The starting design is a 119-residue nanobody (VHH) modelled against a TonB-dependent receptor plug domain-containing protein from a Gemmatimonadales bacterium. All structures and effects on binding described here are inferred by computation, not observed in experiments.

Target sequence: MRVRAQLAMLAGLLVLSACAASSQAGGPARDRNRITAAEMEAVNARTAMDAVRRLRSSWLRGVGGARPVVYVDNIRMGGLEVLERMAVEDISELRFMSGPDATTRYGTGHMGGAILVSTKR

Starting nanobody: QVKLQESGGGLVQPGESLTLSCAVSVRISDVPYNGWYRQAPGKQREMVASINGAGTTDYLDSVKGRFTVSRDNTKNTVKLQMNSLKPEDTAIYYCNAELRRGSGYKNYWGQGTQVTVSS

Co-folded model of the target and the binder:
């Protein structure tokens, strides 16, 4: 008798928690190729690399050993090490561009895609 | 606060050399990263060479073996030696410094110096 009453109370609490969690729309599933400043703050990221690792780790995977090229405000600044130097508080958004799209836009040397950093002003 | 001033640009023939110099207004030994960037007409500004406090350098593939970045702590300058210049090296060249601000680095830029390699 006591075990059945406690199981019923636990089942009721789990249902309410599931509904609340599903109501947070506008997250990563809506735009896999974008990280907003709000998303980076929500995960308490310190650097751009920290944010990508926590929110979009697939961007770092690369293609055939080629890694993404990093652009900051349309400036080609280098490889992924650049993201370790970029503070989240200075960033308005991060974007990913696939290898084919980055090659079309920027030319050869973009097989692993590009990560585009937009800074705040 | 932080000021960078480039010099040494000009008009040269293919195969010639130029040395770019950048005076930095803060003690250069306290600057974690310095770089040279360039921007050709109609193109994005791109990193050409970088150097950190340990002396580690990195280069754009198309300039490796031709360009050398260095820092002179005594003169408080960053230099770019450009050898075997080609018409595709024609651009405005910018000196860069990255200084620590908060959890990351802030970039500071010079005004740029024009390098023209005649075709």
């Amino acid at each position: 008798m006591r075990v059945r009453a406690q199981l019923a109370m636990l089942a009721g609490l789990l249902v309410l928690s599931a509904c609340a969690a599903s109501s947070q729309a506008g997250g990563p599933a809506r735009d896999r190729n974008r990280i907003t400043a709000a998303e980076m703050e929500a995960v308490n990221a310190r650097t751009a690399m920290d944010a990508v690792r926590r929110l979009r780790s697939s961007w770092l995977r690369g293609v055939g050993g080629a890694r993404p090229v990093v652009y900051v405000d349309n400036i080609r600044m280098g490889g992924l090490e650049v993201l370790e130097r970029m503070a989240v508080e200075d960033i308005s958004e991060l974007r990913f561009m696939s290898g084919p799209d980055a090659t079309t836009r920027y030319g050869t040397g973009h097989m692993g895609g590009a990560i585009l950093v937009s800074t705040k002003r | 606060q932080v000021k960078l001033q480039e010099s040494g640009g000009g008009l040269v023939q293919p195969g010639e050399s130029l040395t770019l110099s950048c005076a930095v207004s803060v003690r250069i030994s306290d600057v974690p990263y310095n770089g040279w960037y360039r921007q050709a007409p109609g193109k994005q500004r791109e990193m050409v060479a970088s150097i950190n406090g340990a002396g580690t350098t990195d280069y754009l593939d198309s300039v490796k073996g031709r360009f050398t970045v260095s820092r002179d702590n005594t003169k408080n300058t960053v230099k770019l030696q450009m050898n075997s210049l080609k018409p595709e090296d024609t651009a405005i060249y910018y000196c860069n410094a990255e200084l620590r601000r908060g959890s990351g680095y802030k970039n500071y830029w010079g005004q740029g110096t024009q390098v023209t390699v005649s075709s």

Residues are numbered sequentially along each chain, not by an antibody scheme. The nanobody's framework lies along a target strand: binder R45 and M47 form backbone hydrogen bonds with target R76, while binder Y37 and W109 rest on target I75. Target R85, in a helix, meets Y33 from the binder's CDR1 loop and E98 and Y105 from CDR3. Each variant is built from and compared with the best design so far, called the reference.

Q: What happens with G to F at position 102 and Y to I at position 105, both in CDR3?

A: Predicted affinity decreases. Binder Y105 lies against target R85 and hydrogen-bonds to it backbone to backbone, whereas I105 only grazes R85 and D90. F102 finds no lasting partner. A new salt bridge from binder E46 to target R76 apparently does not compensate.

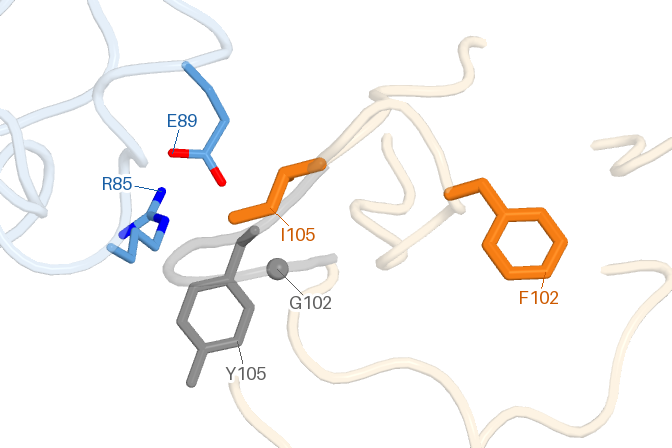
The swaps Y105I and G102F near target R85 and E89, with old side chains gray, new ones orange and target residues blue. In every panel, a dashed line is a polar contact in that particular model; only those that persist from model to model count as bonds in the text.

Q: How does the design respond to E to M at position 98 with Y to W at position 105?

A: The pair is expected to reduce affinity greatly, and no reliable pose emerges. Uncharged methionine cannot keep binder E98's salt bridge to target R85, and tryptophan adds bulk beside the same arginine. Either could be responsible.

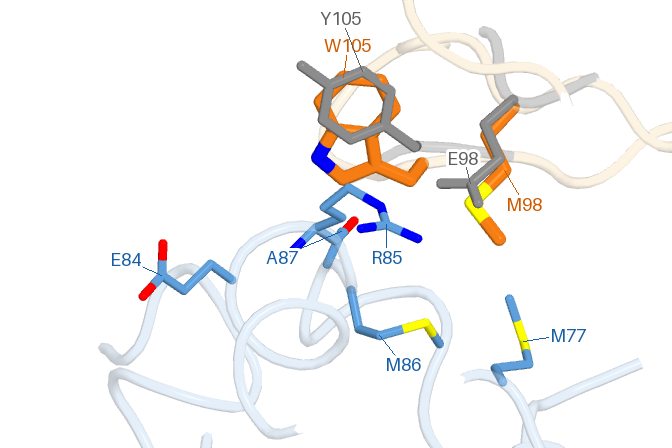
E98M and Y105W laid onto the reference pose, near target M77 and R85.

Q: What about Y to K at position 33 and E to W at position 98?

A: Predicted affinity decreases sharply, and the binder's placement becomes uncertain. Both original side chains contact target R85. The swaps remove its acidic partner and put a positive charge nearby, a plausibly unfavorable combination.

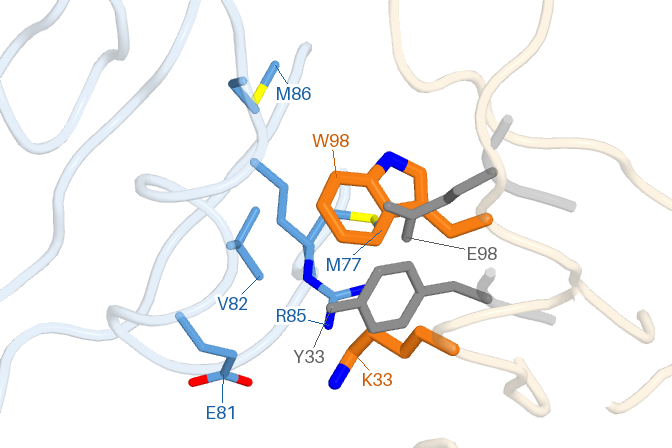
E98W and Y33K near target M77, E81 and R85.

Q: Suppose CDR3 takes E to K at position 98, Y to F at position 105 and N to Y at position 107?

A: A large decrease in affinity is predicted, without a dependable pose. Lysine reverses the charge facing target R85, which could turn attraction into repulsion. The other swaps, including one at binder N107 on the fringe of target M77, cannot be judged separately.

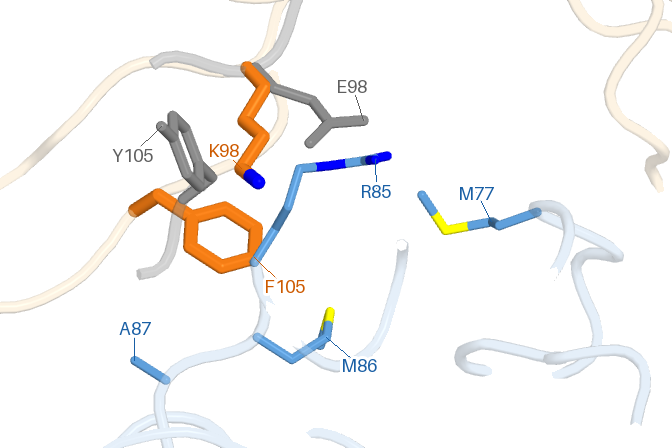
Y105F and E98K laid onto the reference pose, near target M77 and R85.

Q: What follows from Y to W at position 33 and N to R at position 107?

A: Predicted affinity stays about the same. Binder W33 rests on target R85 as tyrosine did, and the longer R107 lies against target M77, which asparagine only brushed. The added contact brings no evident net gain, and the reference stands.

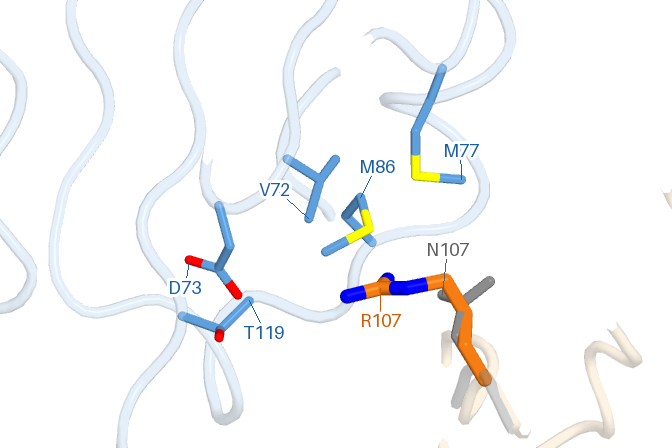
N107R among target residues including D73, M77 and M86.

Q: How do Y to L at position 33, D to E at position 58 and Y to F at position 105 fare?

A: Together they are expected to reduce affinity. Binder F105 keeps both the packing and the backbone bond with target R85, so neither needs tyrosine's hydroxyl. In CDR2, E58 no longer sits near the like-charged target E81. L33, however, hardly reaches R85, and that lost packing may explain the decrease.

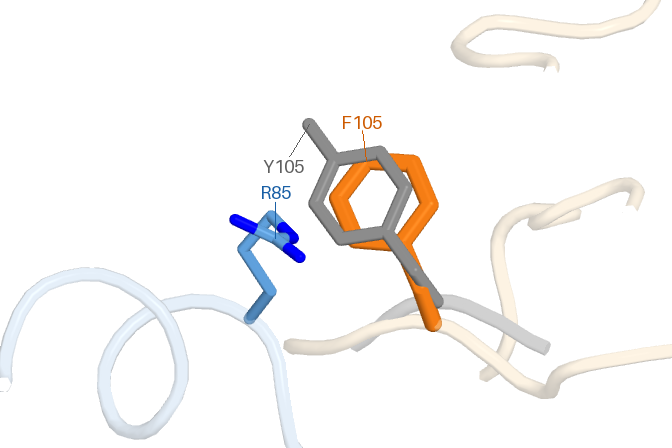
Y105F beside target R85.

Q: What comes of E to Y at position 98, G to M at position 104 and Y to E at position 105?

A: Predicted affinity decreases steeply, and no trustworthy pose is found. Moving the acid from binder position 98 to 105 does not preserve the fit around target R85. Methionine may also crowd the loop where glycine skims target R85 and A87.

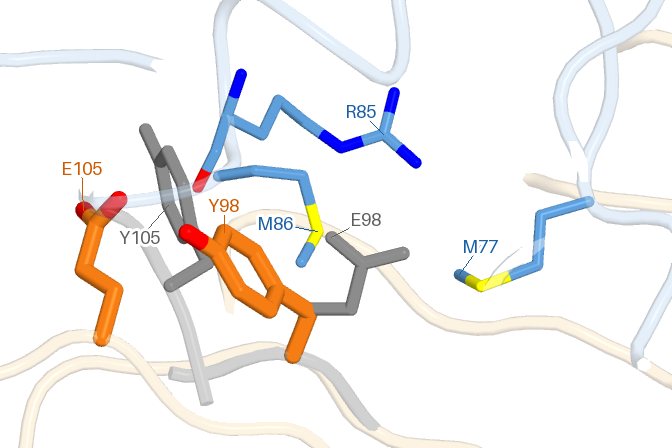
E98Y and Y105E laid onto the reference pose, near target M77, R85 and M86.

Q: And Y to E at position 33, E to W at position 98 and R to V at position 101?

A: This set is expected to reduce affinity severely, leaving the pose unresolved. An acid at binder position 33 might seem to suit target R85, but here it does not make up for the other swaps. Binder R101 had only slight contact with target A87 and E89.

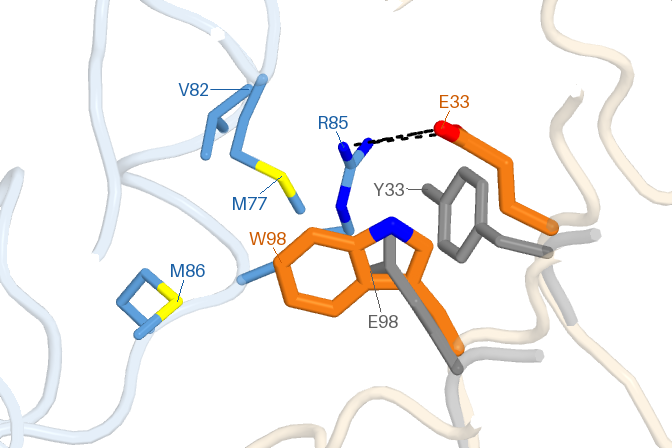
E98W and Y33E near target M77, V82 and R85.

Q: What is the effect of S to R at position 103 with Y to E at position 105?

A: Predicted affinity decreases greatly, with no settled pose even though binder E98 remains. Binder S103 hydrogen-bonds to target E89 and the backbone of target R46. A long, positive arginine may fit poorly there, while glutamate removes the ring lying on target R85.

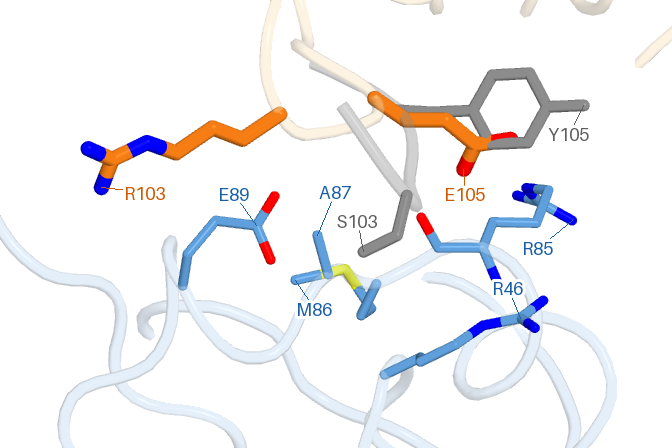
S103R and Y105E laid onto the reference pose, near target R46, R85 and E89.

Q: What if the swaps are Y to K at position 33 and E to D at position 98?

A: They are expected to reduce affinity substantially, and the complex cannot be placed with confidence. Aspartate keeps the negative charge but is a carbon shorter, so it may not reach target R85. Binder K33 could equally contribute.

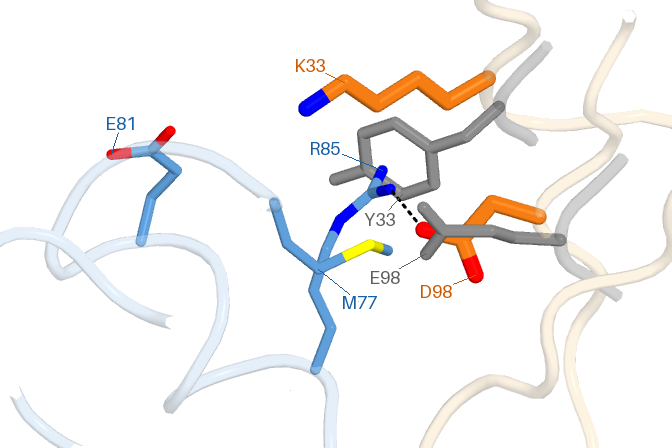
Y33K and E98D near target M77, E81 and R85.

Q: Where does Y to F at position 33 with Y to W at position 105 lead?

A: To a large decrease in predicted affinity and no reliable pose. Both side chains at target R85 stay aromatic, yet that is not enough. Binder W105 has now appeared in separate variants that lose their pose, suggesting a poor fit, though it is never tested alone.

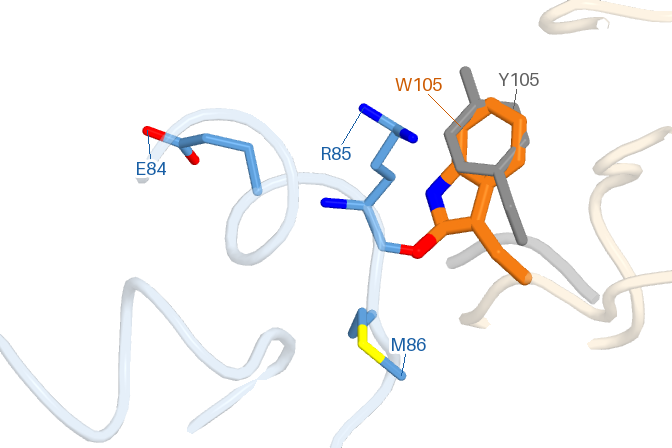
Y105W near target E84, R85 and M86.

Q: What happens with Y to R at position 33 and S to N at position 103?

A: Predicted affinity increases, and this variant becomes the reference. Binder R33 lies against target R85 despite their like charges. Arginine's flat end group can stack on another, and binder E98 may offset the repulsion. N103 keeps the hydrogen bond to target E89 but loses the one to target R46. These contacts do not clearly explain the gain.

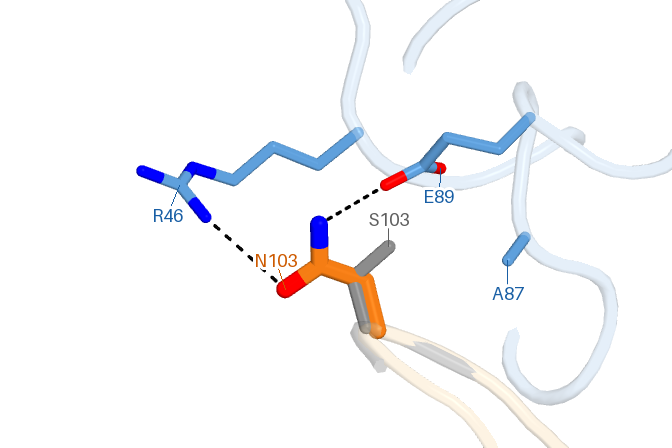
S103N near target R46, A87 and E89.

Q: How does the design respond to N to Y at position 103 and Y to N at position 105?

A: The pair is expected to enhance affinity, and both swaps are carried forward. Binder Y103 trades the hydrogen bond to target E89 for packing against target R46. N105 gives up the ring on target R85, but its backbone bonds to both R85 and A87.

Binder R101 now rests on target A87 and D90, and binder K106 on D90, although binder Q44 loses contact with target N74. The loop seems to settle more closely onto the target, with neither swap separately creditable.

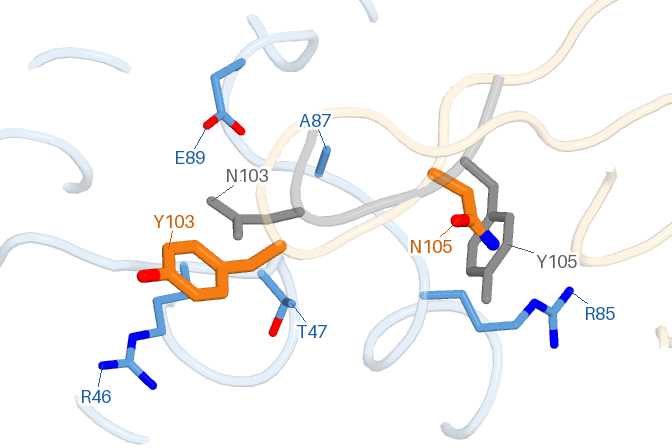
N103Y and Y105N near target R46, R85, A87 and E89.

Q: What about V to I at position 31, in CDR1, and K to R at position 106, in CDR3?

A: Predicted affinity is essentially unchanged. Neither residue at binder position 31 holds a contact with the target. R106 forms a salt bridge with target D90, where lysine simply packed, but no net benefit appears and the swaps are not kept.

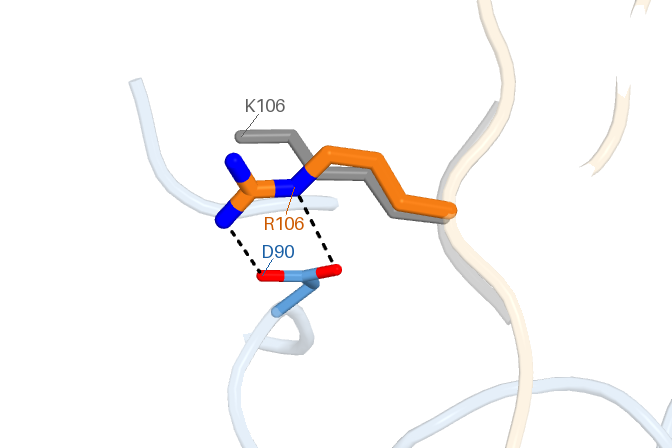
K106R beside target D90.

Q: What follows from G to R at position 102 and Y to A at position 103?

A: These swaps are expected to reduce affinity. Binder A103 still touches target R46, but offers much less surface than a ring. R102 only grazes target R46 and E89, and binder R101 shifts its packing from target D90 to E89. Either the smaller surface or the loss of a flexible glycine could matter.

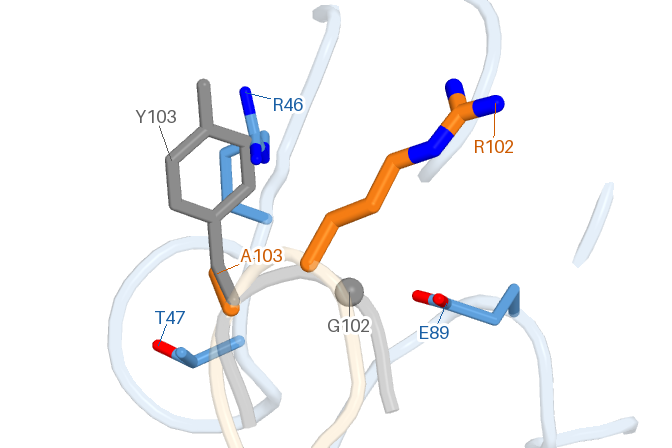
Y103A and G102R near target R46, T47 and E89.

Q: Suppose the swaps are R to S at position 101 and G to D at position 104?

A: Predicted affinity decreases sharply, and the pose becomes uncertain. Serine cannot keep binder R101's salt bridge to target D90. Aspartate adds bulk and negative charge where glycine passes close to target R85, M86 and A87, and may disturb the loop's shape.

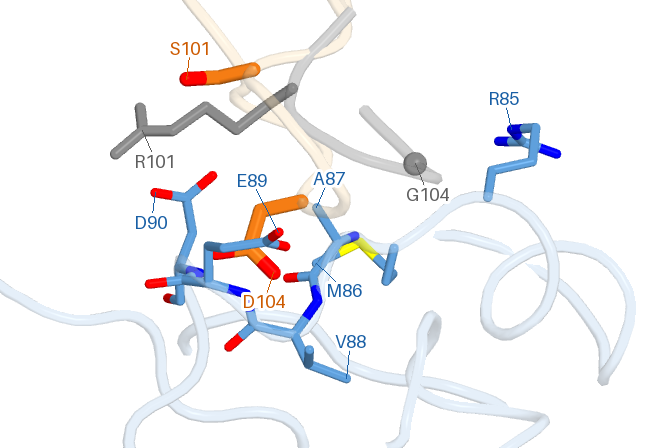
R101S and G104D laid onto the reference pose, along target R85 to D90.

Q: How do E to W at position 98 and K to N at position 106 fare?

A: A large decrease in affinity is predicted, with no dependable pose. The binder loses both the acid paired with target R85 and the lysine lying on target D90, so charge complementarity probably suffers at both places.

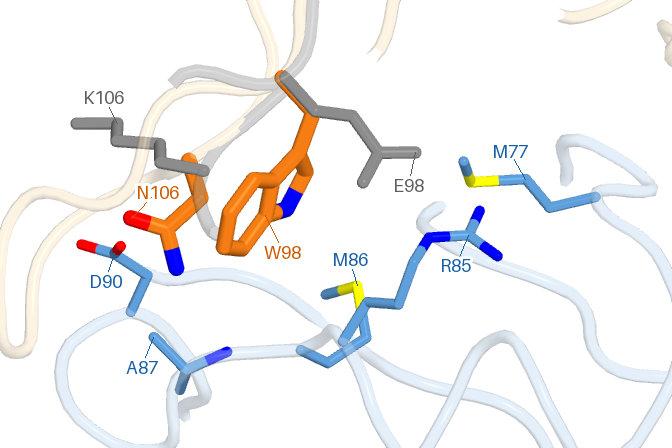
E98W and K106N laid onto the reference pose, near target R85, A87 and D90.

Q: What comes of V to I at position 31, R to A at position 101 and K to R at position 106?

A: Predicted affinity increases, making this the new reference. Binder A101 gives up the salt bridge to target D90 and only brushes A87 and E89. R106 now forms salt bridges with both target E89 and D90, and packs against D90. I31 remains out of contact.

Since the swaps at 31 and 106 were neutral together, the alanine makes the difference in this setting. Removing a competing arginine may let binder R106 engage both acids.

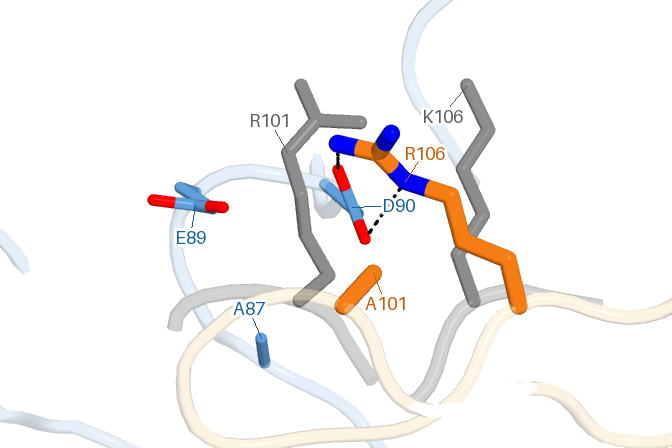
R101A and K106R near target A87, E89 and D90.

Q: What is the effect of R to S at position 33, Y to K at position 103 and N to S at position 107?

A: The combination is expected to reduce affinity greatly. Binder S33 loses touch with target R85, and K103 lies against target E89 instead of R46. Binder R106 loses its salt bridge to E89 and its packing on D90, perhaps through competition from the lysine. S107 still only skims target M77, and new packing of binder E98 on R85 does not compensate.

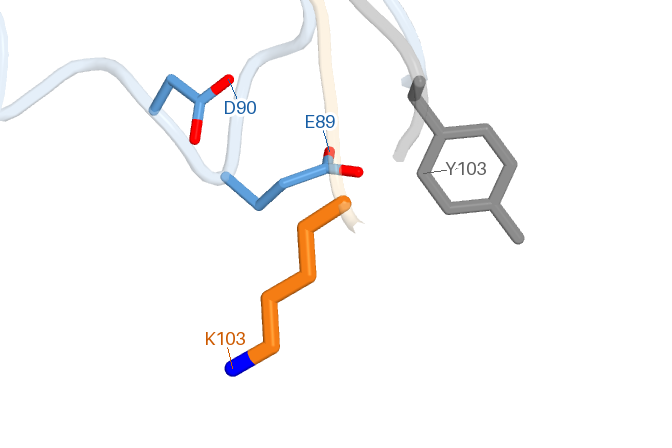
Y103K near target E89 and D90, with the reference binder laid onto the variant's pose.

The best design overall carries V31I, Y33R, R101A, S103Y, Y105N and K106R. Its predicted affinity is far higher than that of the start, and its interface is modelled with confidence.

Final nanobody: QVKLQESGGGLVQPGESLTLSCAVSVRISDIPRNGWYRQAPGKQREMVASINGAGTTDYLDSVKGRFTVSRDNTKNTVKLQMNSLKPEDTAIYYCNAELRAGYGNRNYWGQGTQVTVSS

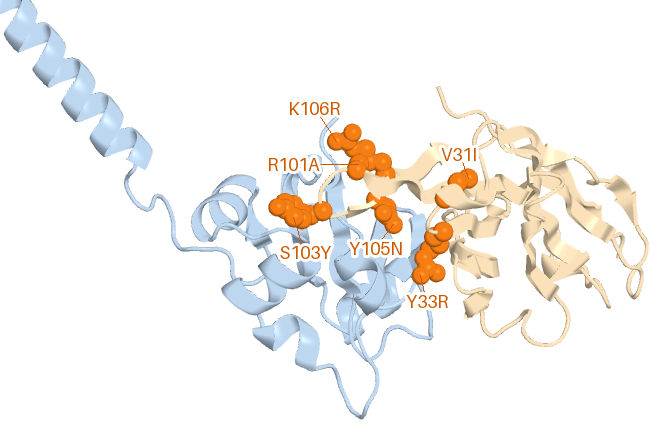
The whole final complex, with the target pale blue, the binder pale orange and side chains that differ from the start as orange spheres.

The predictions favor a binder that pairs its backbone with target R76 through R45 and M47, and covers the hydrophobic target I75 and M77 with side chains such as Y37 and W109. These framework positions were never varied.

At target R85, they favor glutamate at binder position 98, a large side chain able to stack at 33, such as arginine, and a backbone hydrogen bond from 105, where asparagine serves. Further along, they favor tyrosine at 103 against target R46, and arginine at 106 for target E89 and D90, with alanine at 101 leaving it room.

The predictions disfavor replacing binder E98 or the glycines at 102 and 104, putting tryptophan or glutamate at 105, and placing a positive charge at 103. Each of these was tried only alongside other swaps, so the cautions rest on recurring patterns rather than isolated effects.